The target is the glycine cleavage system H protein from Synechococcus sp.

Target sequence: MALTFPAELRYADSHEYAGPSDEGIKVGISAFAVDQLGDIVFVELPEVGASIEKGSSFGTVESVKAVEEMYAPVSGTVVAANQAVIDTPELLQNDPYQEGWLLKITPADPSQMEQLMDATSYSAKVEGGS

Starting nanobody, numbered sequentially along the chain: QVQLVESGGGLVQAGGSLRLSCTASGYISNFLIMAWYRQAPGKERELVAAIYLSGRTHYADSVKGRFTISRDNTKNTVSLQMDSLKPEDTAVYYCNALYFDDGYGPPDHFWGQGTQVTVSS

The two are predicted to dock like this:
Amino acid sequence: MALTFPAELRYADSHEYAGPSDEGIKVGISAFAVDQLGDIVFVELPEVGASIEKGSSFGTVESVKAVEEMYAPVSGTVVAANQAVIDTPELLQNDPYQEGWLLKITPADPSQMEQLMDATSYSAKVEGGS
Amino acid sequence: QVQLVESGGGLVQAGGSLRLSCTASGYISNFLIMAWYRQAPGKERELVAAIYLSGRTHYADSVKGRFTISRDNTKNTVSLQMDSLKPEDTAVYYCNALYFDDGYGPPDHFWGQGTQVTVSS
Repeated sequence: MALTFPAELRYADSHEYAGPSDEGIKVGISAFAVDQLGDIVFVELPEVGASIEKGSSFGTVESVKAVEEMYAPVSGTVVAANQAVIDTPELLQNDPYQEGWLLKITPADPSQMEQLMDATSYSAKVEGGS
Repeated sequence: QVQLVESGGGLVQAGGSLRLSCTASGYISNFLIMAWYRQAPGKERELVAAIYLSGRTHYADSVKGRFTISRDNTKNTVSLQMDSLKPEDTAVYYCNALYFDDGYGPPDHFWGQGTQVTVSS
């Protein structure tokens, strides 16, 4: 099945995304990251009110193959964490963009968005680029 | 070309109030986030309050209960009502607007020129 990368999101080299939502910047991991992980069994997220810093770990994702840290694509304050994904990690596995979002944040520094890739650039990078 | 113009700063006694206003001119009218940041001398710029296109709000802990952010999408205006002001609120206040398009390149963000707020004891 072909991987999709929504045009409204922006992507980090480490495969996290930031995008619009009704209560802040939506943060999650891309379909490429999910595909690389396989069966996801555990997700750990920060609490509402926590600060996350661009490039630092905000949580972990565990699959049958690996445990990986997830890195903040931009700095901000957590205003929502997706409890549904914590309770049911397969939501992330099945749809990382709509049901499987992880955090919503208020950005501490909106200029950090300049460093993220658009969908075209990200797609080229993860699909072997051309 | 989008320009953000702030107004409403000034000198006020501790315990007093000010209302800041910021109007965006140009062709963009549906900013995802409009926000106020502030920077005191020798300190880093910090978020004060944000209001989303949906109307949801977020406040820094230091201003909760004293400041109120609002926006008028028909006028592209964001306002900050600042009550019970303290000397610690003295800073240059900057308006910021974030537009998250689904096109090429990074999202657009815009800064105002800043307006000085001085709270004397």

All structures and outcomes here are computed rather than measured, with each substitution's effect inferred from how a structure prediction model rates the interface.

## Mutant 1: P107L

What happens when P107L replaces a proline in the starting binder's CDR3 with leucine?

Result: Predicted affinity increases, and this mutant becomes the template for further substitutions. The proline rests against target R10 and M113. In a shifted pose, leucine packs against target G19, P20, I25 and M113, while its backbone hydrogen-bonds to target R10 and the backbone of E8. Leucine probably helps both by reaching into a nonpolar patch and by supplying the backbone NH that proline lacks.

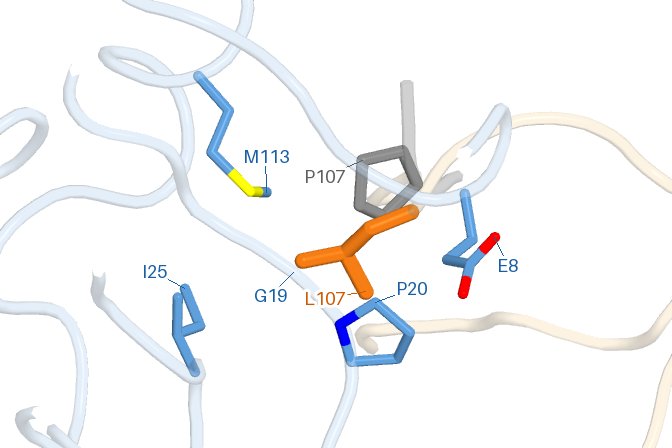
P107L near target E8, G19, P20, I25 and M113 (blue), with the old side chain gray, the new one orange and the old binder laid onto the new pose. These views use one predicted model apiece and draw its polar contacts as dashes; some don't hold up in repeat predictions, and the text doesn't count them.

## Mutant 2: Y52D

How does the template respond to Y52D, which puts a short, acidic side chain in CDR2?

Result: The mutant is predicted to bind far more weakly. Binder Y52 lies against target E23 and hydrogen-bonds to target T106. With aspartate, the binder adopts a different pose, placing this residue against target F42 and near the like charge of E62. Losing the ring and bringing negative charge toward target E23 may both disfavor the original pose.

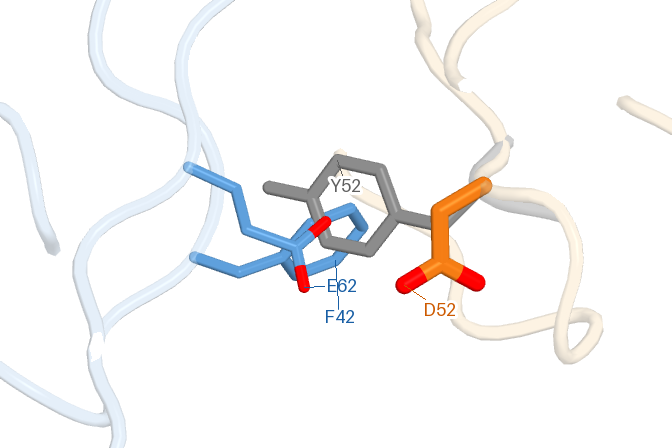
Y52D with target F42 and E62, the old binder overlaid on the new pose.

## Mutant 3: Y52L

What does Y52L do by putting a nonpolar side chain at the same position?

Result: Computed binding goes down sharply. Leucine still contacts target E23, but it cannot form tyrosine's hydrogen bond to target T106. Nearby, binder H58 trades target T77 for V79. Nonpolar bulk alone appears insufficient here.

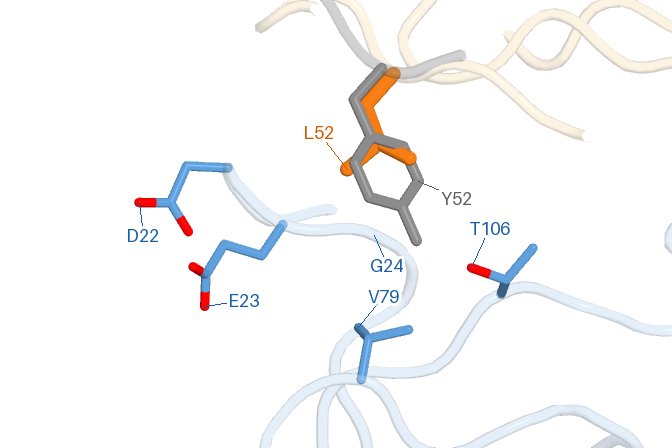
Y52L among target D22, E23, G24, V79 and T106.

## Mutant 4: Y52G

What follows when Y52G removes this side chain altogether?

Result: The mutant greatly underperforms in silico. Glycine can supply neither the packing against target E23 nor the side-chain hydrogen bond to target T106. The binder's placement is too uncertain for any new contacts to be interpreted.

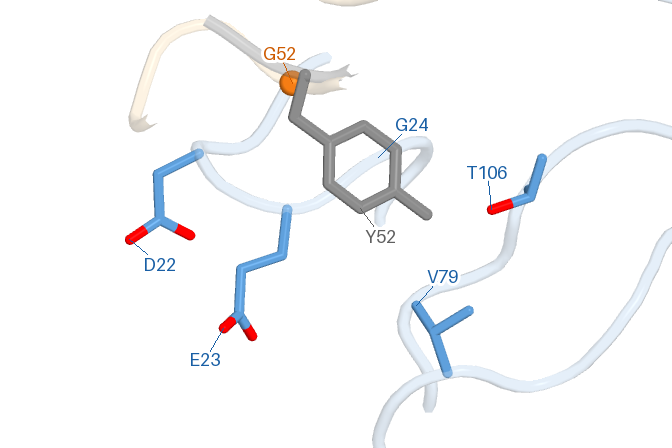
Y52G with target D22, E23, G24, V79 and T106.

## Mutant 5: L107F

How does L107F, which exchanges the new CDR3 leucine for a larger aromatic residue, compare with the template?

Result: Predicted affinity decreases steeply, so leucine stays. Phenylalanine still touches target G19, P20 and M113, but loses target I25 and the backbone hydrogen bonds to target E8 and R10. The ring may fit the patch too poorly to let the loop's backbone settle against the target.

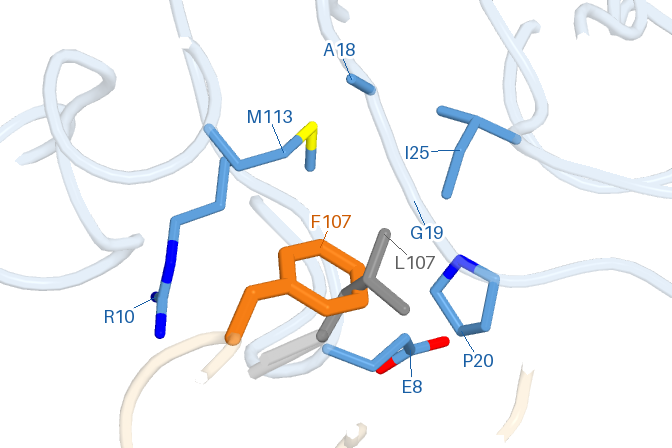
L107F with target E8, R10, G19, P20, I25 and M113.

## Mutant 6: F100E

What is the effect of F100E, an aromatic-to-acidic substitution in CDR3?

Result: It is predicted to impair binding. Binder F100 packs against target E8 and P20, whereas glutamate keeps only the P20 contact. A flat ring probably covers this surface better, and a negative charge is an unlikely partner for target E8.

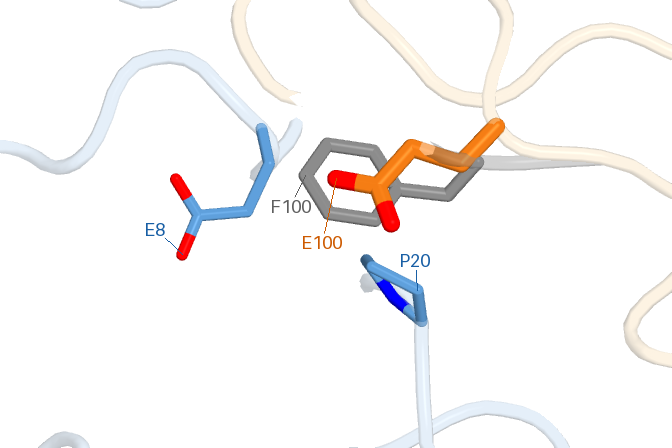
F100E beside target E8 and P20.

## Mutant 7: S54G

Does trimming a CDR2 serine to glycine with S54G change the prediction?

Result: Computed binding goes down. The serine only grazes target E23, and glycine makes no consistent contact with the target. So small a difference does not readily explain the outcome, though added loop flexibility could contribute.

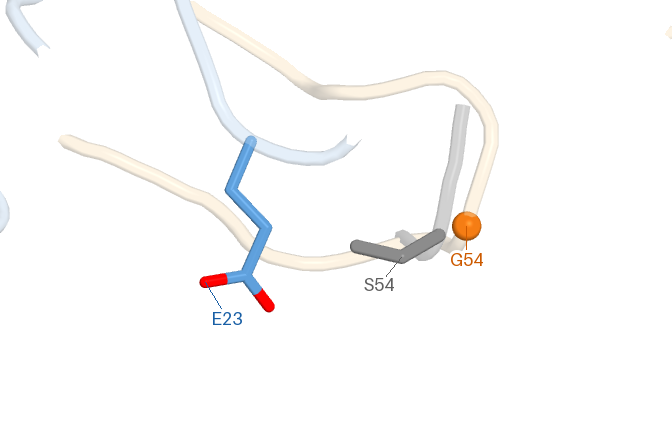
S54G near target E23.

## Mutant 8: N96L

At the base of CDR3, what comes of N96L, a polar-to-nonpolar substitution?

Result: The mutant is predicted to bind more weakly. Both side chains contact target P110, but other contacts rearrange. Binder Y37 loses target P110, binder H58 loses target T106, and binder L98 loses target M113. New CDR2 contacts with target D22 and V79 apparently do not compensate.

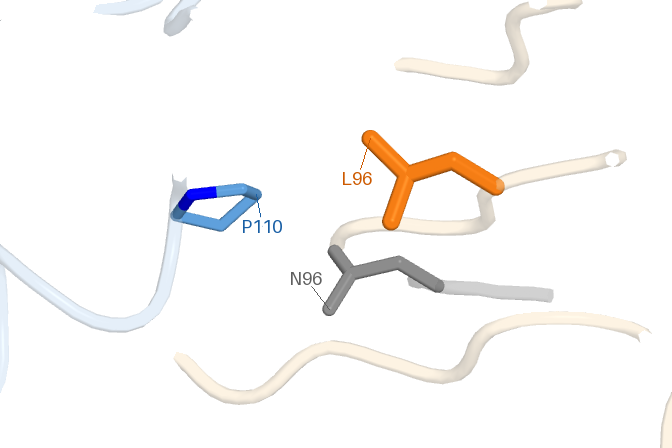
N96L beside target P110.

## Mutant 9: D108G

How does the design fare when D108G removes an acidic side chain from CDR3?

Result: Predicted affinity decreases greatly. Binder D108 forms a salt bridge with target R10, while glycine has no lasting contact. The pose shifts, and binder N96 and L98 both come away from target P110. The aspartate may help hold the loop in position as well as pairing with a positive charge.

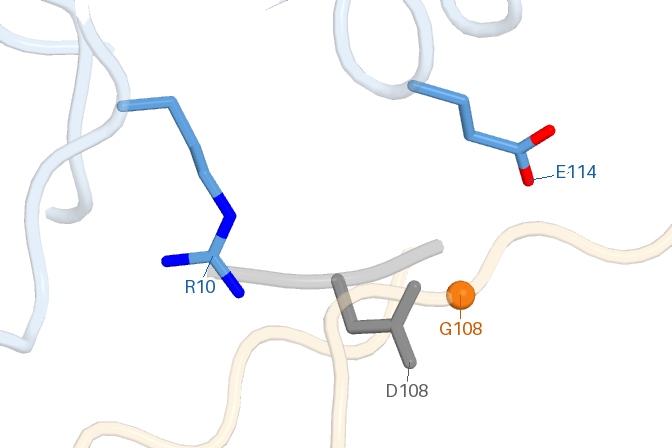
D108G with target R10 and E114.

## Mutant 10: Y52W

What if Y52W gives CDR2 a larger aromatic side chain?

Result: The mutant underperforms in silico by a wide margin, and tyrosine stays. Tryptophan packs against target E23, G24 and T106, but hydrogen-bonds to the backbone of E23 instead of to T106. Binder L107 also loses its backbone bond to target E8. Together with the aspartate, leucine and glycine mutants, this suggests that the site suits a ring of tyrosine's size with a hydroxyl that reaches target T106.

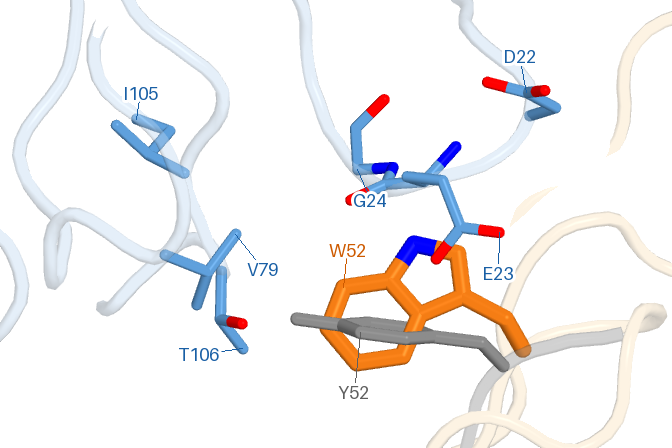
Y52W among target D22, E23, G24, V79, I105 and T106.

## Mutant 11: F100Y

What does F100Y do by adding a hydroxyl to a CDR3 ring?

Result: The mutant is predicted to bind more tightly and becomes the template, now carrying P107L and F100Y. Tyrosine lies against target E8 and P20 just as phenylalanine does, so the contacts do not explain the gain. One possibility is that the hydroxyl suits the polar surroundings while the ring preserves the packing that glutamate loses.

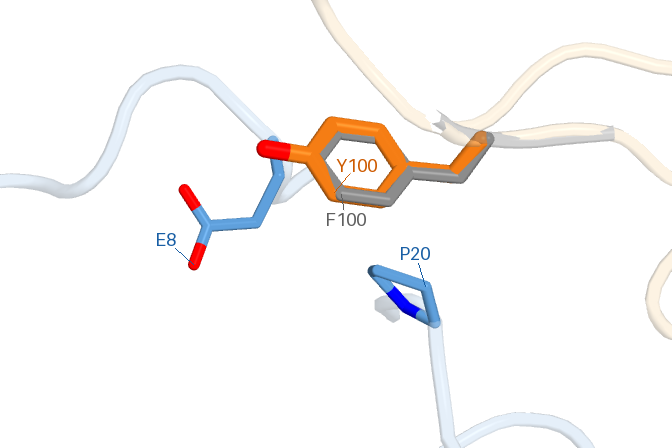
F100Y beside target E8 and P20.

## Mutant 12: H109F

How does the template respond when H109F swaps a polar ring in CDR3 for a nonpolar one?

Result: The substitution is predicted to impair binding severely. Histidine contacts target P110, M113 and E114 and hydrogen-bonds to E114. Phenylalanine touches target P110, S111 and E114 but cannot make that bond, and binder N96, L98 and P106 also lose contacts. Histidine's polar ring probably helps anchor this end of the loop.

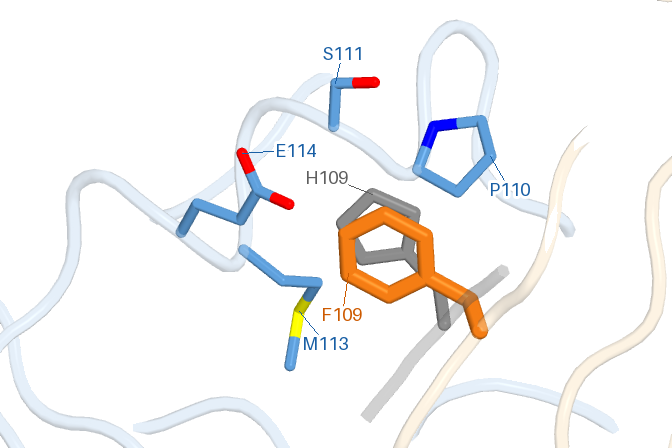
H109F with target P110, S111, M113 and E114.

## Mutant 13: L53R

What happens when L53R introduces a positive charge into CDR2?

Result: Predicted affinity decreases. Leucine has no stable contact with the target, while arginine gains a salt bridge with target D22, so the contacts do not account for the decline. In general, a surface salt bridge may not repay the cost of ordering a long side chain and stripping water from the charges.

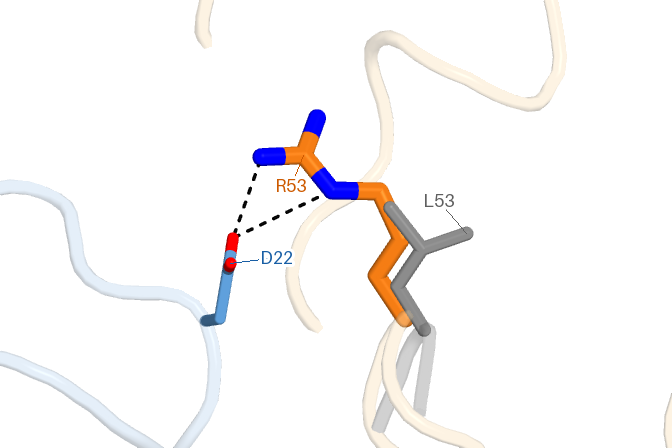
L53R near target D22.

## Mutant 14: P106S

What is the effect of P106S, which replaces another CDR3 proline with serine?

Result: Computed binding goes down substantially. Binder P106 packs against target R10, which serine merely brushes. Farther away, binder H58 loses target T77 and T106, and binder N96 loses target P110. This proline may provide both a packing surface and a useful backbone constraint.

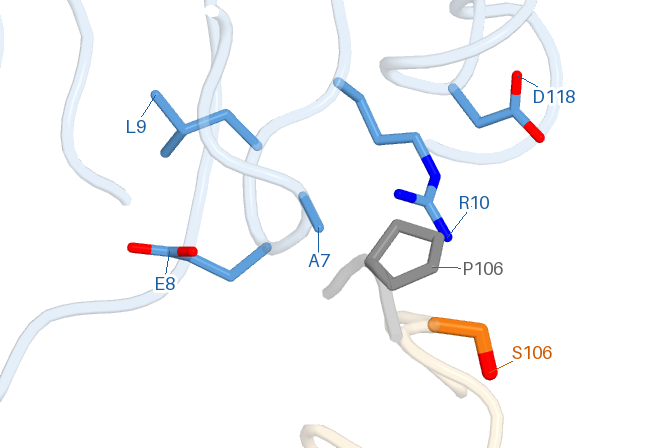
P106S with target A7, E8, L9, R10 and D118.

## Mutant 15: L32T

In CDR1, how does the shorter, more polar side chain of L32T fare?

Result: The mutant underperforms in silico. Leucine rests against target P20, whereas threonine only skims target P20 and S21. Leucine's longer nonpolar reach seems better matched to the proline ring.

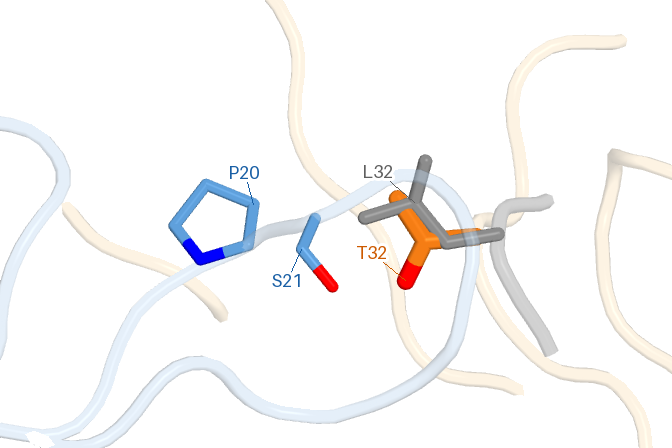
L32T beside target P20 and S21.

## Mutant 16: D108E

What follows when D108E lengthens a CDR3 side chain while keeping its charge?

Result: The mutant is predicted to bind much more weakly. In this template's model, aspartate only lightly touches target R10 and M113, and glutamate makes no persistent contact. Binder L107 loses its backbone bond to target E8, binder P106 loses target R10, and binder L98 loses target M113. Since glycine also fares poorly, aspartate's particular geometry may support the loop in a way that charge alone cannot.

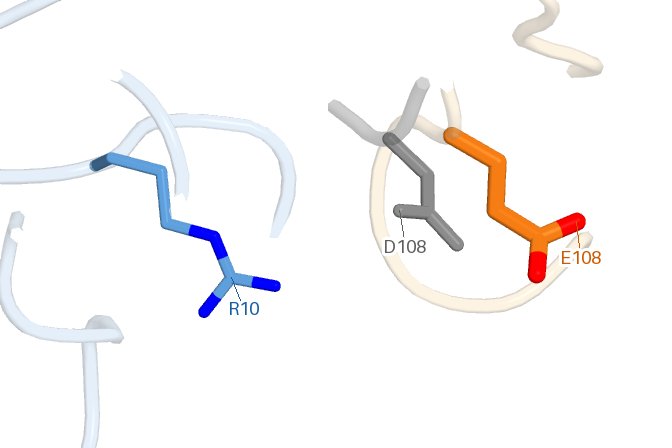
D108E near target R10.

## Mutant 17: I33M

What does I33M do by replacing a branched CDR1 side chain with a longer, flexible one?

Result: It is predicted to improve binding and is carried forward. Isoleucine touches target G24, whereas methionine reaches target P107. Binder L98 picks up target G24 while giving up M113, and binder P106 gains target E8. Methionine's flexibility may let the neighboring nonpolar groups fit together more closely.

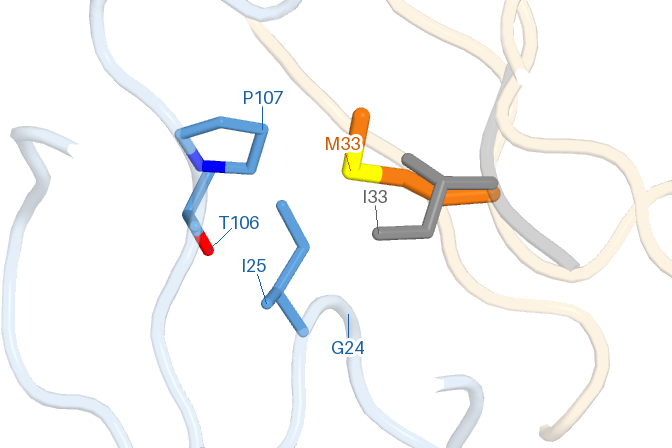
I33M with target G24, I25, T106 and P107.

## The resulting design

The best design overall combines I33M, F100Y and P107L, and is predicted to bind far more tightly than the starting nanobody, with a confidently modelled interface.

Final sequence: QVQLVESGGGLVQAGGSLRLSCTASGYISNFLMMAWYRQAPGKERELVAAIYLSGRTHYADSVKGRFTISRDNTKNTVSLQMDSLKPEDTAVYYCNALYYDDGYGPLDHFWGQGTQVTVSS

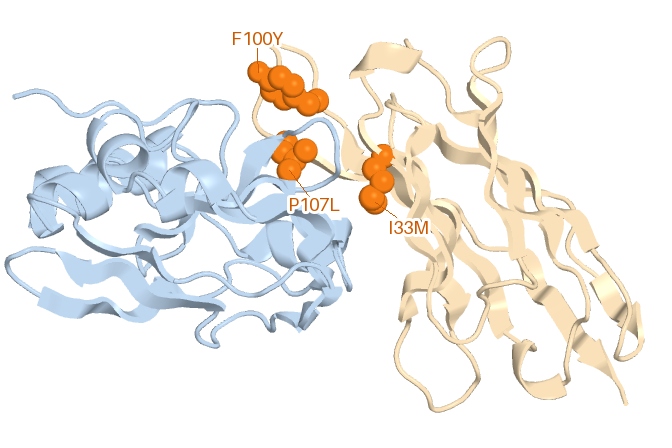
The final complex, with the target pale blue, the binder pale orange and the side chains changed by I33M, F100Y and P107L as orange spheres.

## What this target wants from a binder

The predictions favor a CDR3 that combines nonpolar packing with well-placed polar bonds. Binder L107 covers target G19, P20, I25 and M113 while its backbone bonds to target E8 and R10. On either side, binder P106 packs against target R10 and binder D108 can form a salt bridge with it. Binder H109 supplies a hydrogen bond to target E114, and binder position 100 favors an aromatic ring, preferably tyrosine, against target E8 and P20.

In CDR2, the predictions strongly favor binder Y52, with its ring against target E23 and G24 and its hydrogen bond to target T106. In CDR1, they favor nonpolar side chains with reach: binder L32 for target P20 and binder M33 for target P107. Binder Y37, L47, R56, H58, L98 and W111 also line the modelled interface, though no mutant tests them.

The predictions disfavor acidic residues at binder positions 52 and 100, glycine at 52, 54 and 108, and larger replacements for binder Y52, L107, D108 and H109. They also favor keeping binder N96 over leucine and binder L53 over arginine, even though the arginine adds a salt bridge.